# Antibody variants against a DUF3630 family protein

The target is a DUF3630 family protein from Alteromonadaceae.

Target sequence: MQNLTKEDIQQHAVVNEQSVEIRVALPLTPLKTQQWAEKFCGLFDFKLSETDWGADRFQAVITANKGDTDLQCMLCIEWLCEAIWLEPIGTQQSPSIILNYLIQQ

Starting antibody Fv, with heavy (H:) and light (L:) chains each numbered sequentially: VH: EVQLVQSGAEVKKPGSSVKVSCKASGGSFDSSAFSWVRQAPGQGLEWMGAIVLLFGSANYAQKFQGRVTITADESTSTAYMELSSLRSEDTAVYYCARKILGLNKLSYWGQGTLVTVSS VL: NFMLTQPHSVSESPGKTVTISCTRSSGKITHSRIQWYQQRPGSAPTTVIYEDDKRPSGVPDRFSGSIDSSSNSASLTISGLKTEDEADYYCQSYPRGRNAVIFGGGTKLTVL

A model of the two together, with the target as the first chain:
Amino acid sequence: MQNLTKEDIQQHAVVNEQSVEIRVALPLTPLKTQQWAEKFCGLFDFKLSETDWGADRFQAVITANKGDTDLQCMLCIEWLCEAIWLEPIGTQQSPSIILNYLIQQ
Amino acid sequence: EVQLVQSGAEVKKPGSSVKVSCKASGGSFDSSAFSWVRQAPGQGLEWMGAIVLLFGSANYAQKFQGRVTITADESTSTAYMELSSLRSEDTAVYYCARKILGLNKLSYWGQGTLVTVSS
Amino acid sequence: NFMLTQPHSVSESPGKTVTISCTRSSGKITHSRIQWYQQRPGSAPTTVIYEDDKRPSGVPDRFSGSIDSSSNSASLTISGLKTEDEADYYCQSYPRGRNAVIFGGGTKLTVL
């Protein structure tokens, strides 16, 4: 497993229109992808669920329910475009809310 | 050195199928994405689909869904594109293009394969 | 899906500078990593710019790429134009969430 740290994520997370892009190296196997998603969720106290695999895509629903925080987003990884990003789920979410959550952890 | 060598030109009748090969050398084959791109005479580049070898899965442009199959054989380091139910408008040069994933590297292109569909 | 729109043709004299535009029809160009390919007659395309502004080894530094968010476009600029630069040029994007590759329509560069 790569040395995925909270600091690396926080330093390389950026709002990009309707998402938070995480500009770090992609996991390059299905096993490493699952490990990456679990590690990321552990670092930021997300629960990982509803994983789904496409031909060029991994996605999962991630949720955080801490105190007054009720955050739901989609973790997406696509290899052809080489991107990792978080999309808000629901009308109460925004990319800025997601980024602020990541930075405050 | 990354190199892609495609199979030779083919002449096909309408209604038949063609399978074009793309043999790759250099770099890690398994960490590749192979796209197939065609170019009809005097026309631009048209993406048909891609296979991402890390997961063994292919994705296709909507226009070609149901007619195109993209596969790869690791043992021979070769990607394939098969197009069925050929029509005269499928006459084109067919290119394979390779991207080695995880490295900040360029797409590499094969020399192209002319497929002519005529009666 | 979106389109990448390029001028059909451009021309300029040797030694001068030409710019080829690539405008995204919907969504923001800054969401894309834009590649540029050169295709000489009878040849396969070759990459001259990748990831918006990076040059592969062996591509002269007179080729440059840029993004202009205000016009929602990418540009390929060729300075010190040479007759060997006469070719077709294509921009290309890998859009997120589409599992697709999008090509521009191509621009024929003539060097007179």
């Amino acid at each position: 497993m790569q040395n995925l740290t909270k600091e690396d994520i926080q330093q390389h997370a950026v709002v990009n229109e309707q998402s938070v892009e995480i500009r770090v190296a992609l996991p390059l196997t299905p096993l490493k992808t699952q490990q990456w998603a679990e590690k990321f969720c552990g670092l930021f106290d997300f629960k990982l669920s509803e994983t789904d695999w496409g031909a060029d895509r991994f996605q999962a629903v991630i949720t955080a329910n801490k105190g007054d925080t009720d955050l739901q987003c989609m973790l997406c990884i696509e290899w052809l475009c080489e991107a990792i990003w978080l999309e808000p789920i629901g009308t109460q979410q925004s990319p800025s809310i997601i980024l602020n959550y990541l930075i405050q952890q | 050195e990354v190199q892609l060598v495609q199979s030779g030109a083919e002449v096909k009748k309408p209604g038949s199928s063609v399978k074009v090969s793309c043999k790759a050398s250099g770099g890690s084959f398994d960490s590749s994405a192979f796209s197939w791109v065609r170019q009809a005479p005097g026309q631009g580049l048209e993406w048909m689909g891609a296979i991402v070898l890390l997961f063994g899965s292919a994705n296709y442009a909507q226009k070609f869904q149901g007619r195109v199959t993209i596969t790869a054989d690791e043992s021979t380091s070769t990607a394939y594109m098969e197009l069925s139910s050929l029509r005269s408008e499928d006459t084109a040069v067919y290119y394979c293009a390779r991207k080695i994933l995880g490295l900040n590297k360029l797409s590499y292109w094969g020399q192209g394969t002319l497929v002519t569909v005529s009666s | 899906n979106f389109m990448l729109t390029q001028p059909h043709s451009v021309s300029e004299s040797p030694g001068k500078t030409v710019t080829i535009s690539c405008t995204r029809s919907s969504g923001k160009i800054t969401h894309s990593r834009i590649q540029w390919y050169q295709q000489r007659p009878g040849s396969a395309p070759t990459t001259v710019i990748y990831e918006d502004d990076k040059r592969p080894s062996g591509v002269p530094d007179r080729f440059s790429g840029s993004i202009d968010s205000s016009s929602n476009s990418a540009s390929l600029t060729i300075s010190g134009l040479k007759t060997e630069d006469e070719a077709d040029y294509y921009c290309q994007s890998y859009p997120r969430g589409r599992n697709a590759v999008i090509f521009g329509g191509g621009t024929k560069l003539t060097v007179l």

All structures and effects on binding described here are computer predictions, not measurements.

1. H:Lys99, in CDR-H3, hydrogen-bonds to the backbone of target Leu80 and lies against target Glu82. What does H:K99H do? The mutant scores level with the starting design, which remains the baseline. Histidine gives up the backbone bond but forms one to Glu82, while H:Lys105 gains contact with target Cys81. One polar contact appears to compensate for the other.

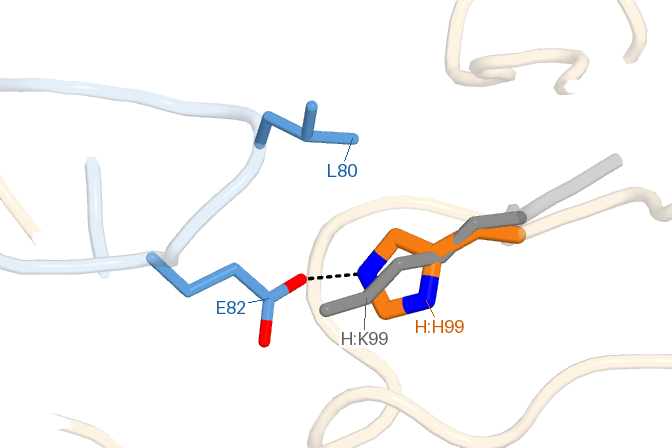
H:K99H beside target Leu80 and Glu82, with the old side chain in gray, the new one in orange and target residues in blue. Each close-up shows one of several predicted models, with close polar atoms joined by dashes; the text goes by what most predictions agree on, which may be fewer bonds.

2. L:Gly27 has no lasting contact with the target, and L:Asn99 only grazes target Asp56 and Glu78. How does L:G27A + L:N99R fare? It scores about the same as the baseline and is set aside. The alanine stays out of contact, whereas the arginine forms a salt bridge with Asp56. Hydrogen bonds also appear from H:Ser57 to the backbone of target Ala55 and from L:His31 to target Glu17. These polar gains may only just repay the cost of displacing water.

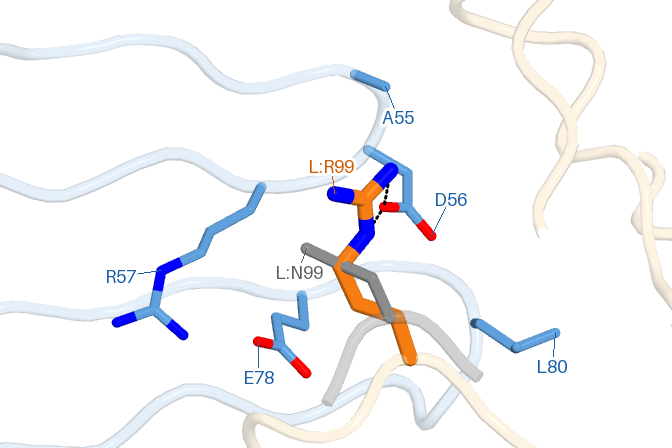
L:N99R with target Ala55, Asp56, Arg57, Glu78 and Leu80.

3. H:Phe55, in CDR-H2, rests on target Pro30, Trp53 and Trp79. What follows when H:F55W enlarges its ring? The score hardly moves, and the baseline stays. Tryptophan touches the same residues, and H:Ser57 bonds to the backbone of target Ala55. The larger ring finds no new partner, which may be why it adds nothing.

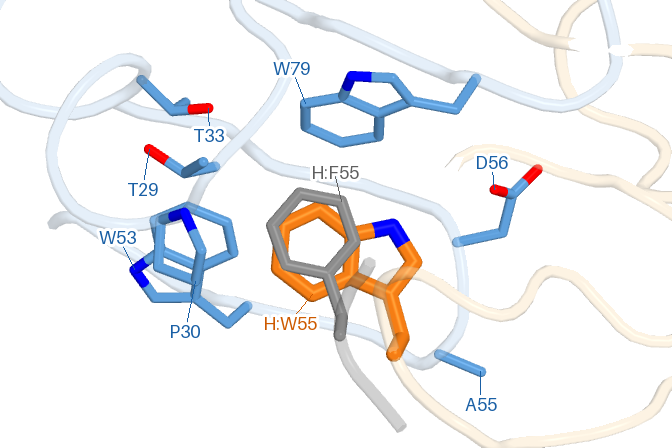
H:F55W among target residues including Pro30, Trp53 and Trp79.

4. H:Ala33 brushes target Leu80, and L:Arg33 lightly touches target Glu21, Cys81 and Glu82. Where does H:A33T + L:R33W land? This mutant scores below the baseline and is dropped. Threonine still only brushes Leu80, and tryptophan leans on target Arg23. Despite new hydrogen bonds elsewhere, H:Lys99 stops packing against Glu82 and H:Gly102 loses its backbone bond to it. Disruption around Glu82 is a plausible cause, though neither swap can be blamed alone.

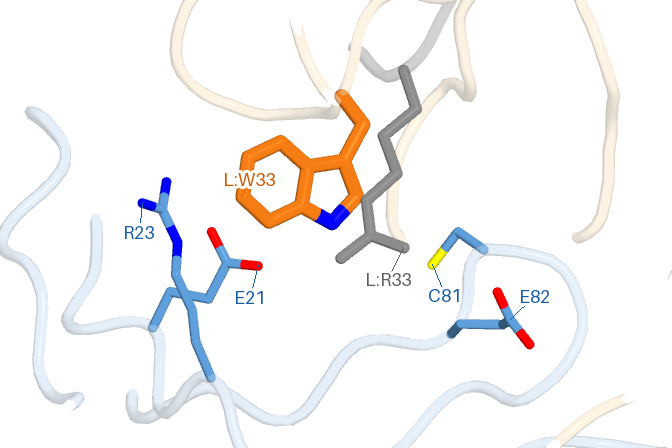
L:R33W with target Glu21, Arg23, Cys81 and Glu82.

5. L:Arg96, in CDR-L3, hydrogen-bonds to target Ser19 and lies across target Ala83 and Trp85, all in strands. What is the effect of L:R96F? There is no clear change in score, so arginine stays. Phenylalanine loses the hydrogen bond and the Trp85 contact, and settles against target Glu21 and Ala83. A broad, flat ring may cover enough of this surface to make up the difference.

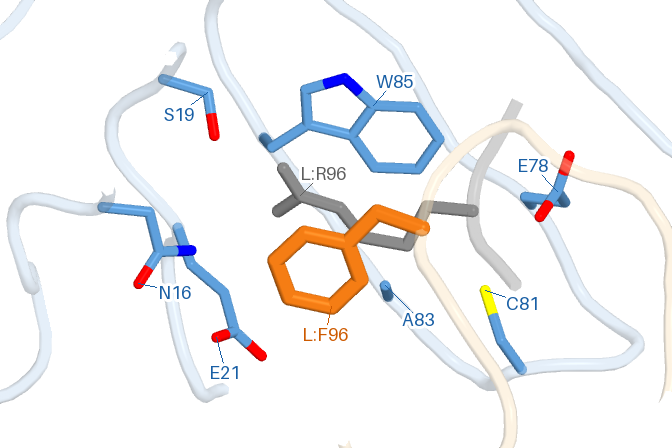
L:R96F near target residues including Ser19, Glu21, Ala83 and Trp85.

6. H:Leu54 touches target Leu28 and Trp79, while H:Phe55 touches target Pro30, Trp53 and Trp79. What if their side chains trade places in H:L54F + H:F55L? The pair scores above the baseline, and both swaps are carried forward. H:Phe54 keeps Leu28 and Trp79 and adds target Thr29 and Pro30, and H:Leu55 meets target Trp53, Asp56 and Trp79. Nearby, H:Ser57 bonds to the backbone of target Ala55, H:Lys99 packs against target Leu80, and H:Leu101 reaches Leu28. The new arrangement probably fits this largely hydrophobic patch more closely, but the credit belongs to the pair.

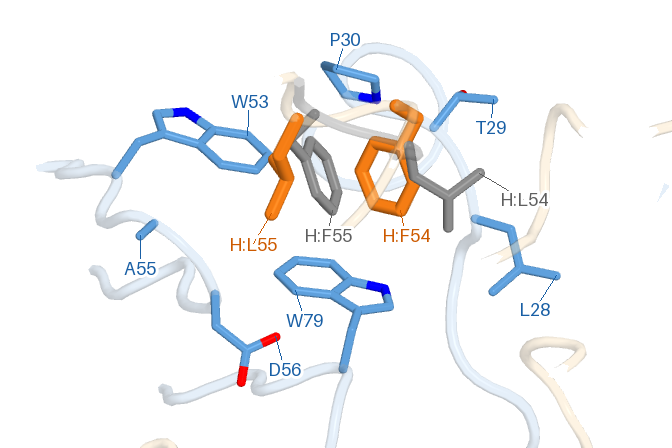
H:L54F + H:F55L with target Leu28, Thr29, Pro30, Trp53, Ala55, Asp56 and Trp79.

7. H:Ser31 makes no consistent contact, and H:Phe54 now covers target Leu28, Thr29, Pro30 and Trp79. How does H:S31R + H:F54I compare? It scores on a par with the baseline, and neither swap is kept. Arginine reaches Leu28 but sits near the like charge of target Lys32, and isoleucine holds only Leu28 and Trp79. H:Leu101 gains contact with target Glu82, while L:Arg96 loses a salt bridge to target Glu17. These changes may cancel, or each may matter little.

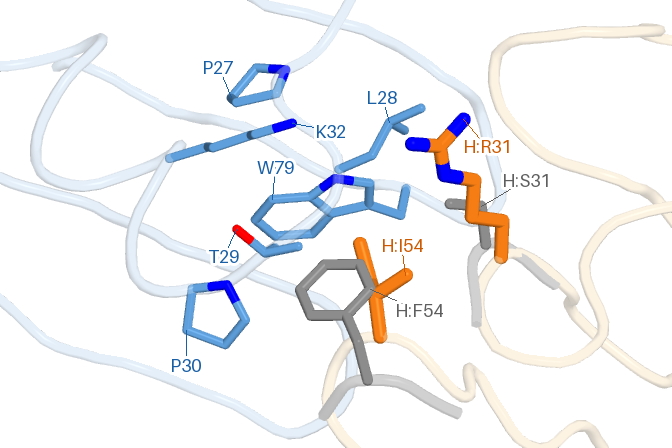
H:S31R + H:F54I with target Pro27, Leu28, Thr29, Pro30, Lys32 and Trp79.

8. L:Arg33, in CDR-L1, only skims target Glu21, Cys81 and Glu82. What comes of L:R33Y? Mutant and baseline score alike, so the arginine remains. Tyrosine makes no persistent contact, and heavy-chain contacts shift, with both gains and losses. The arginine's light touch seems to contribute little in this baseline, and an aromatic ring here is not harmful in itself.

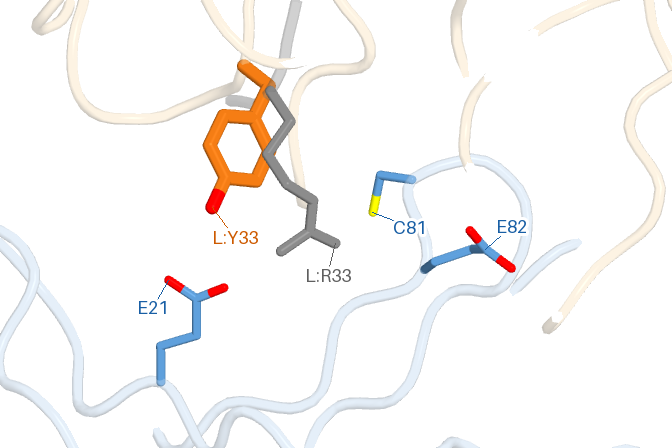
L:R33Y with target Glu21, Cys81 and Glu82.

9. H:Asn59, in CDR-H2, is just within reach of target Ala55, Asp56 and Leu80. What does H:N59F do? The mutant scores above the baseline and takes its place. Phenylalanine packs against the residues that asparagine scarcely reached. Around it, H:Val52 meets target Trp79, H:Leu101 meets target Glu82, and H:Lys99 trades packing against Leu80 for a bond to its backbone, while H:Ala50 loses Leu80 and H:Ser57 its bond to Ala55. The likely explanation is that a larger nonpolar side chain fills a loosely occupied space between target loops.

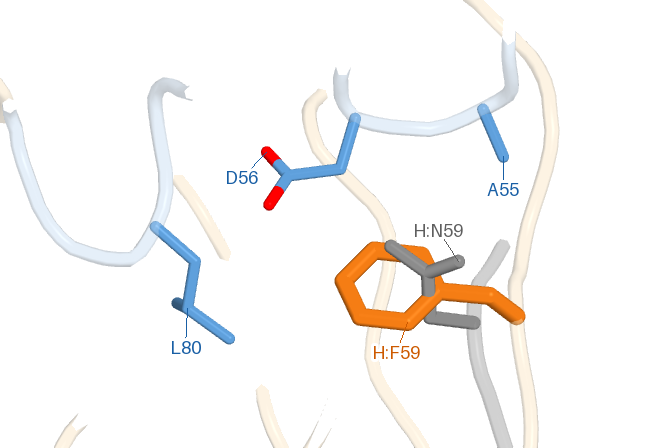
H:N59F with target Ala55, Asp56 and Leu80.

10. H:Lys99 now bonds to the backbone of target Leu80 and rests against target Glu82, with which it forms a salt bridge. How does H:K99R fare? The score is essentially unchanged, and lysine is retained. Arginine reproduces these contacts, and H:Lys105 adds its own salt bridge to Glu82. As with histidine earlier, the position seems content with a side chain that can donate a hydrogen bond to this part of the target.

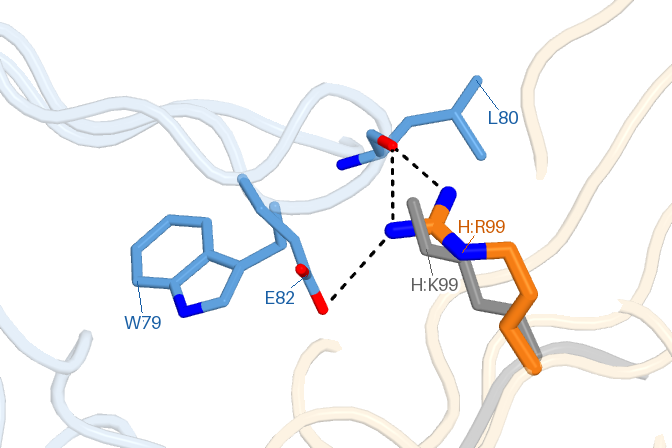
H:K99R with target Trp79, Leu80 and Glu82.

11. In this baseline, L:Arg96 stretches over target Glu17, Cys81, Ala83 and Trp85, with a salt bridge to Glu17 and a hydrogen bond to target Ser19. What happens with L:R96N? The score falls below the baseline, and the swap is discarded. Asparagine keeps only the Trp85 contact, and L:His31 also loses Glu17, although H:Val52 gains target Asp56. Since phenylalanine is tolerated here in an earlier baseline, lost reach and surface coverage are a likelier cause than lost charge alone.

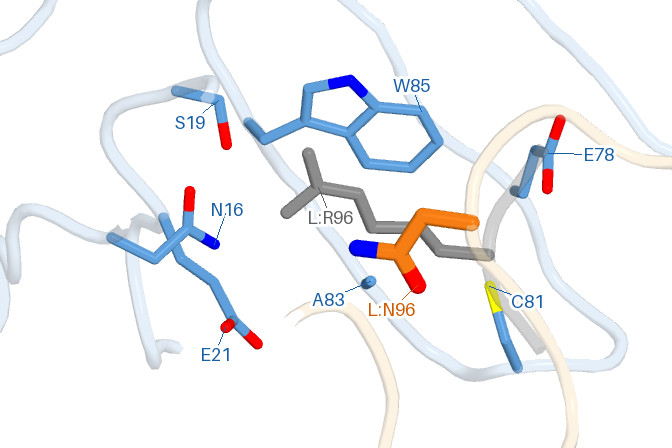
L:R96N near target residues including Ser19, Cys81, Ala83 and Trp85.

12. H:Phe54 lies against target Leu28, Thr29, Pro30 and Trp79. What does H:F54I do on its own? It scores neither clearly above nor below the baseline, which keeps its phenylalanine. Isoleucine again holds Leu28 and Trp79 and lets go of Thr29 and Pro30. Elsewhere, H:Ser57 regains its bond to target Ala55 and L:Arg96 loses its salt bridge to target Glu17. The ring's extra contacts look dispensable, which hints, without proving it, that H:Leu55 matters to the gain in mutant 6.

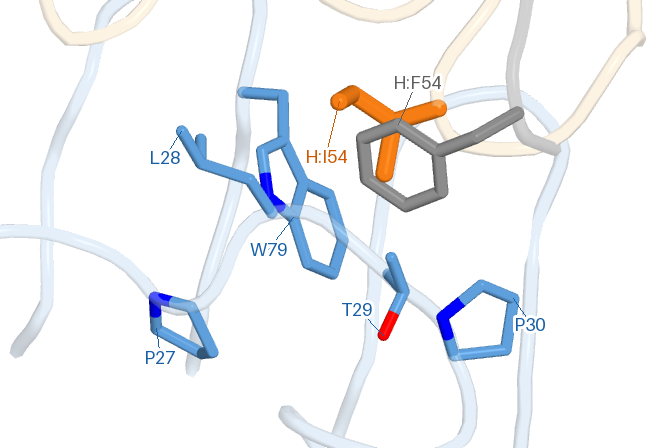
H:F54I with target Pro27, Leu28, Thr29, Pro30 and Trp79.

13. L:His31, in CDR-L1, leans on target Glu17. Where does L:H31T land? The result is about even with the baseline, and histidine stays. Threonine keeps the contact, L:Lys28 and L:Thr30 also engage Glu17, and L:Arg96 moves its salt bridge from Glu17 to target Glu21. The glutamate sits in a loop and can apparently change partners at little cost or benefit.

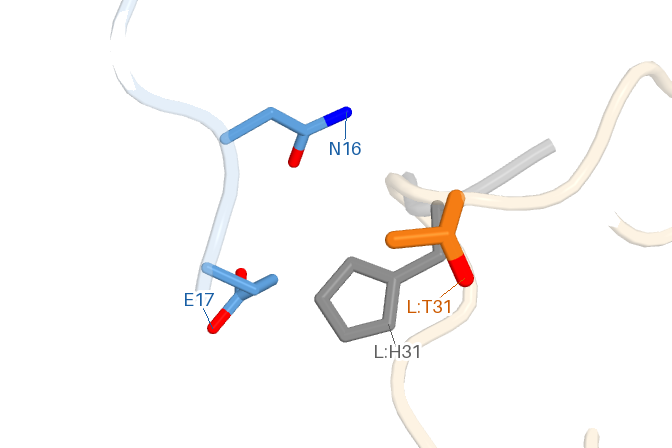
L:H31T with target Asn16 and Glu17.

14. H:Leu55 touches target Trp53, Asp56 and Trp79, while L:Arg96 engages target Glu17, Ser19, Cys81, Ala83 and Trp85. How does H:L55V + L:R96L compare? Together the swaps score below the baseline, and both are left behind. Valine keeps Trp53 and Trp79 but exchanges Asp56 for target Ala55. Leucine retains only Ala83 and Trp85, though L:Arg33 gains a salt bridge to target Glu21. Reduced coverage by L:Leu96 would fit the asparagine result, but the smaller valine may contribute too.

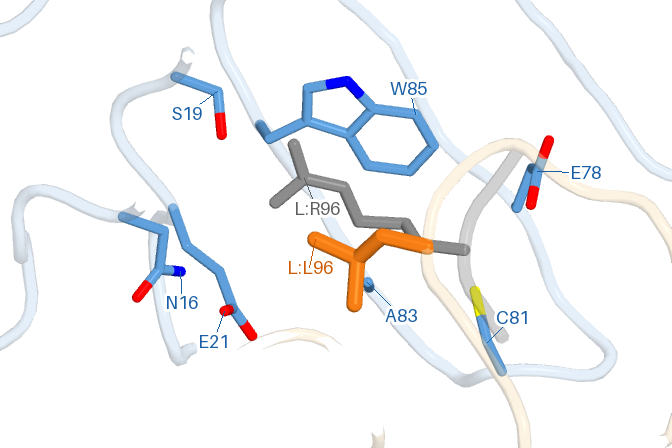
L:R96L near target residues including Ser19, Glu21, Cys81, Ala83 and Trp85.

15. H:Gly102, in CDR-H3, makes only glancing contact with target Leu28 and Glu82. What is the effect of H:G102R? This mutant scores below the baseline, so glycine is kept. Arginine packs against Leu28 and bonds to Glu82 through its own backbone, H:Leu101 also reaches Leu28, and L:Arg96 bonds to the backbone of target Glu17. These added contacts do not explain the drop. Perhaps the loop needs glycine's small size or backbone freedom.

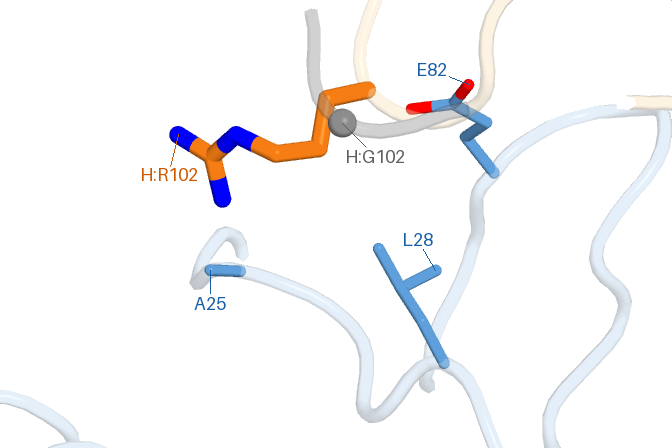
H:G102R with target Ala25, Leu28 and Glu82.

16. L:Asn99, in CDR-L3, hardly reaches target Asp56 and Glu78. What does L:N99S do? It scores above the baseline and is adopted. Serine sits against Asp56, hydrogen-bonds to both acidic residues, and also bonds to Glu78 through its backbone. H:Gly102 gains a backbone bond to target Glu82, and L:Arg96 a salt bridge to target Glu21. A compact hydroxyl side chain probably fits between the carboxylates better than asparagine or the long arginine of mutant 2.

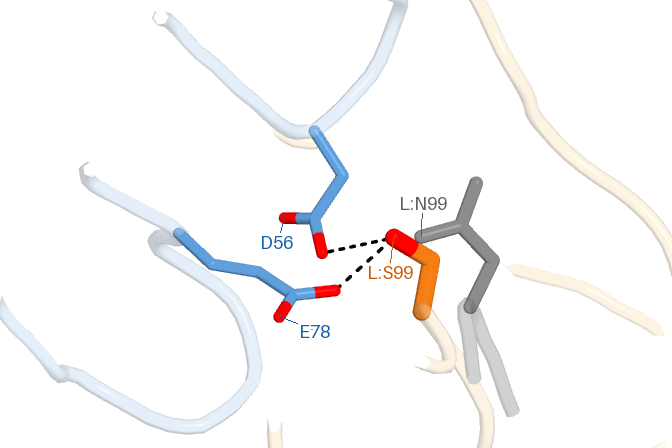
L:N99S with target Asp56 and Glu78.

The best design overall is mutant 16, which carries H:L54F + H:F55L + H:N59F + L:N99S. It scores far above the starting design, and its interface is predicted with confidence.

Final sequence: VH: EVQLVQSGAEVKKPGSSVKVSCKASGGSFDSSAFSWVRQAPGQGLEWMGAIVLFLGSAFYAQKFQGRVTITADESTSTAYMELSSLRSEDTAVYYCARKILGLNKLSYWGQGTLVTVSS VL: NFMLTQPHSVSESPGKTVTISCTRSSGKITHSRIQWYQQRPGSAPTTVIYEDDKRPSGVPDRFSGSIDSSSNSASLTISGLKTEDEADYYCQSYPRGRSAVIFGGGTKLTVL

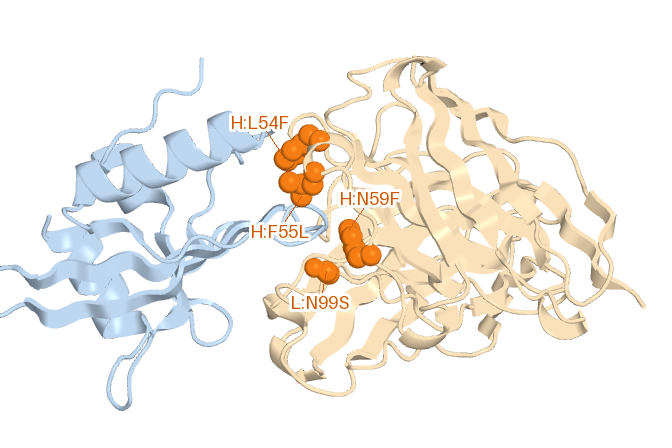
The whole final complex, with the target in pale blue, the binder in pale orange and side chains that differ from the start as orange spheres.

The predictions favor a hydrophobic CDR-H2 spread over target Leu28, Pro30, Trp53, Trp79 and Leu80. Phenylalanine or isoleucine serves at H:54 next to leucine at H:55, and phenylalanine at H:59 covers target Ala55, Asp56 and Leu80. H:Val52, H:Leu101 and L:Tyr94 complete the packing around the loop from target Trp79 to Cys81, although no swap tests them.

Against the target's acidic residues, the predictions favor polar side chains of suitable length. Serine at L:99 links target Asp56 and Glu78, and a hydrogen-bond donor such as lysine or arginine at H:99 engages target Glu82 and the Leu80 backbone. L:96 calls for a large side chain across the target's strands, with arginine making the broadest contacts and phenylalanine scoring comparably in the starting design.

The predictions argue against asparagine at L:96 and against replacing H:Gly102 with arginine. They also disfavor H:A33T + L:R33W and H:L55V + L:R96L as pairs. Extra bulk or positive charge is not enough by itself: predicted binding improves where a side chain's size and chemistry appear to match the local surface.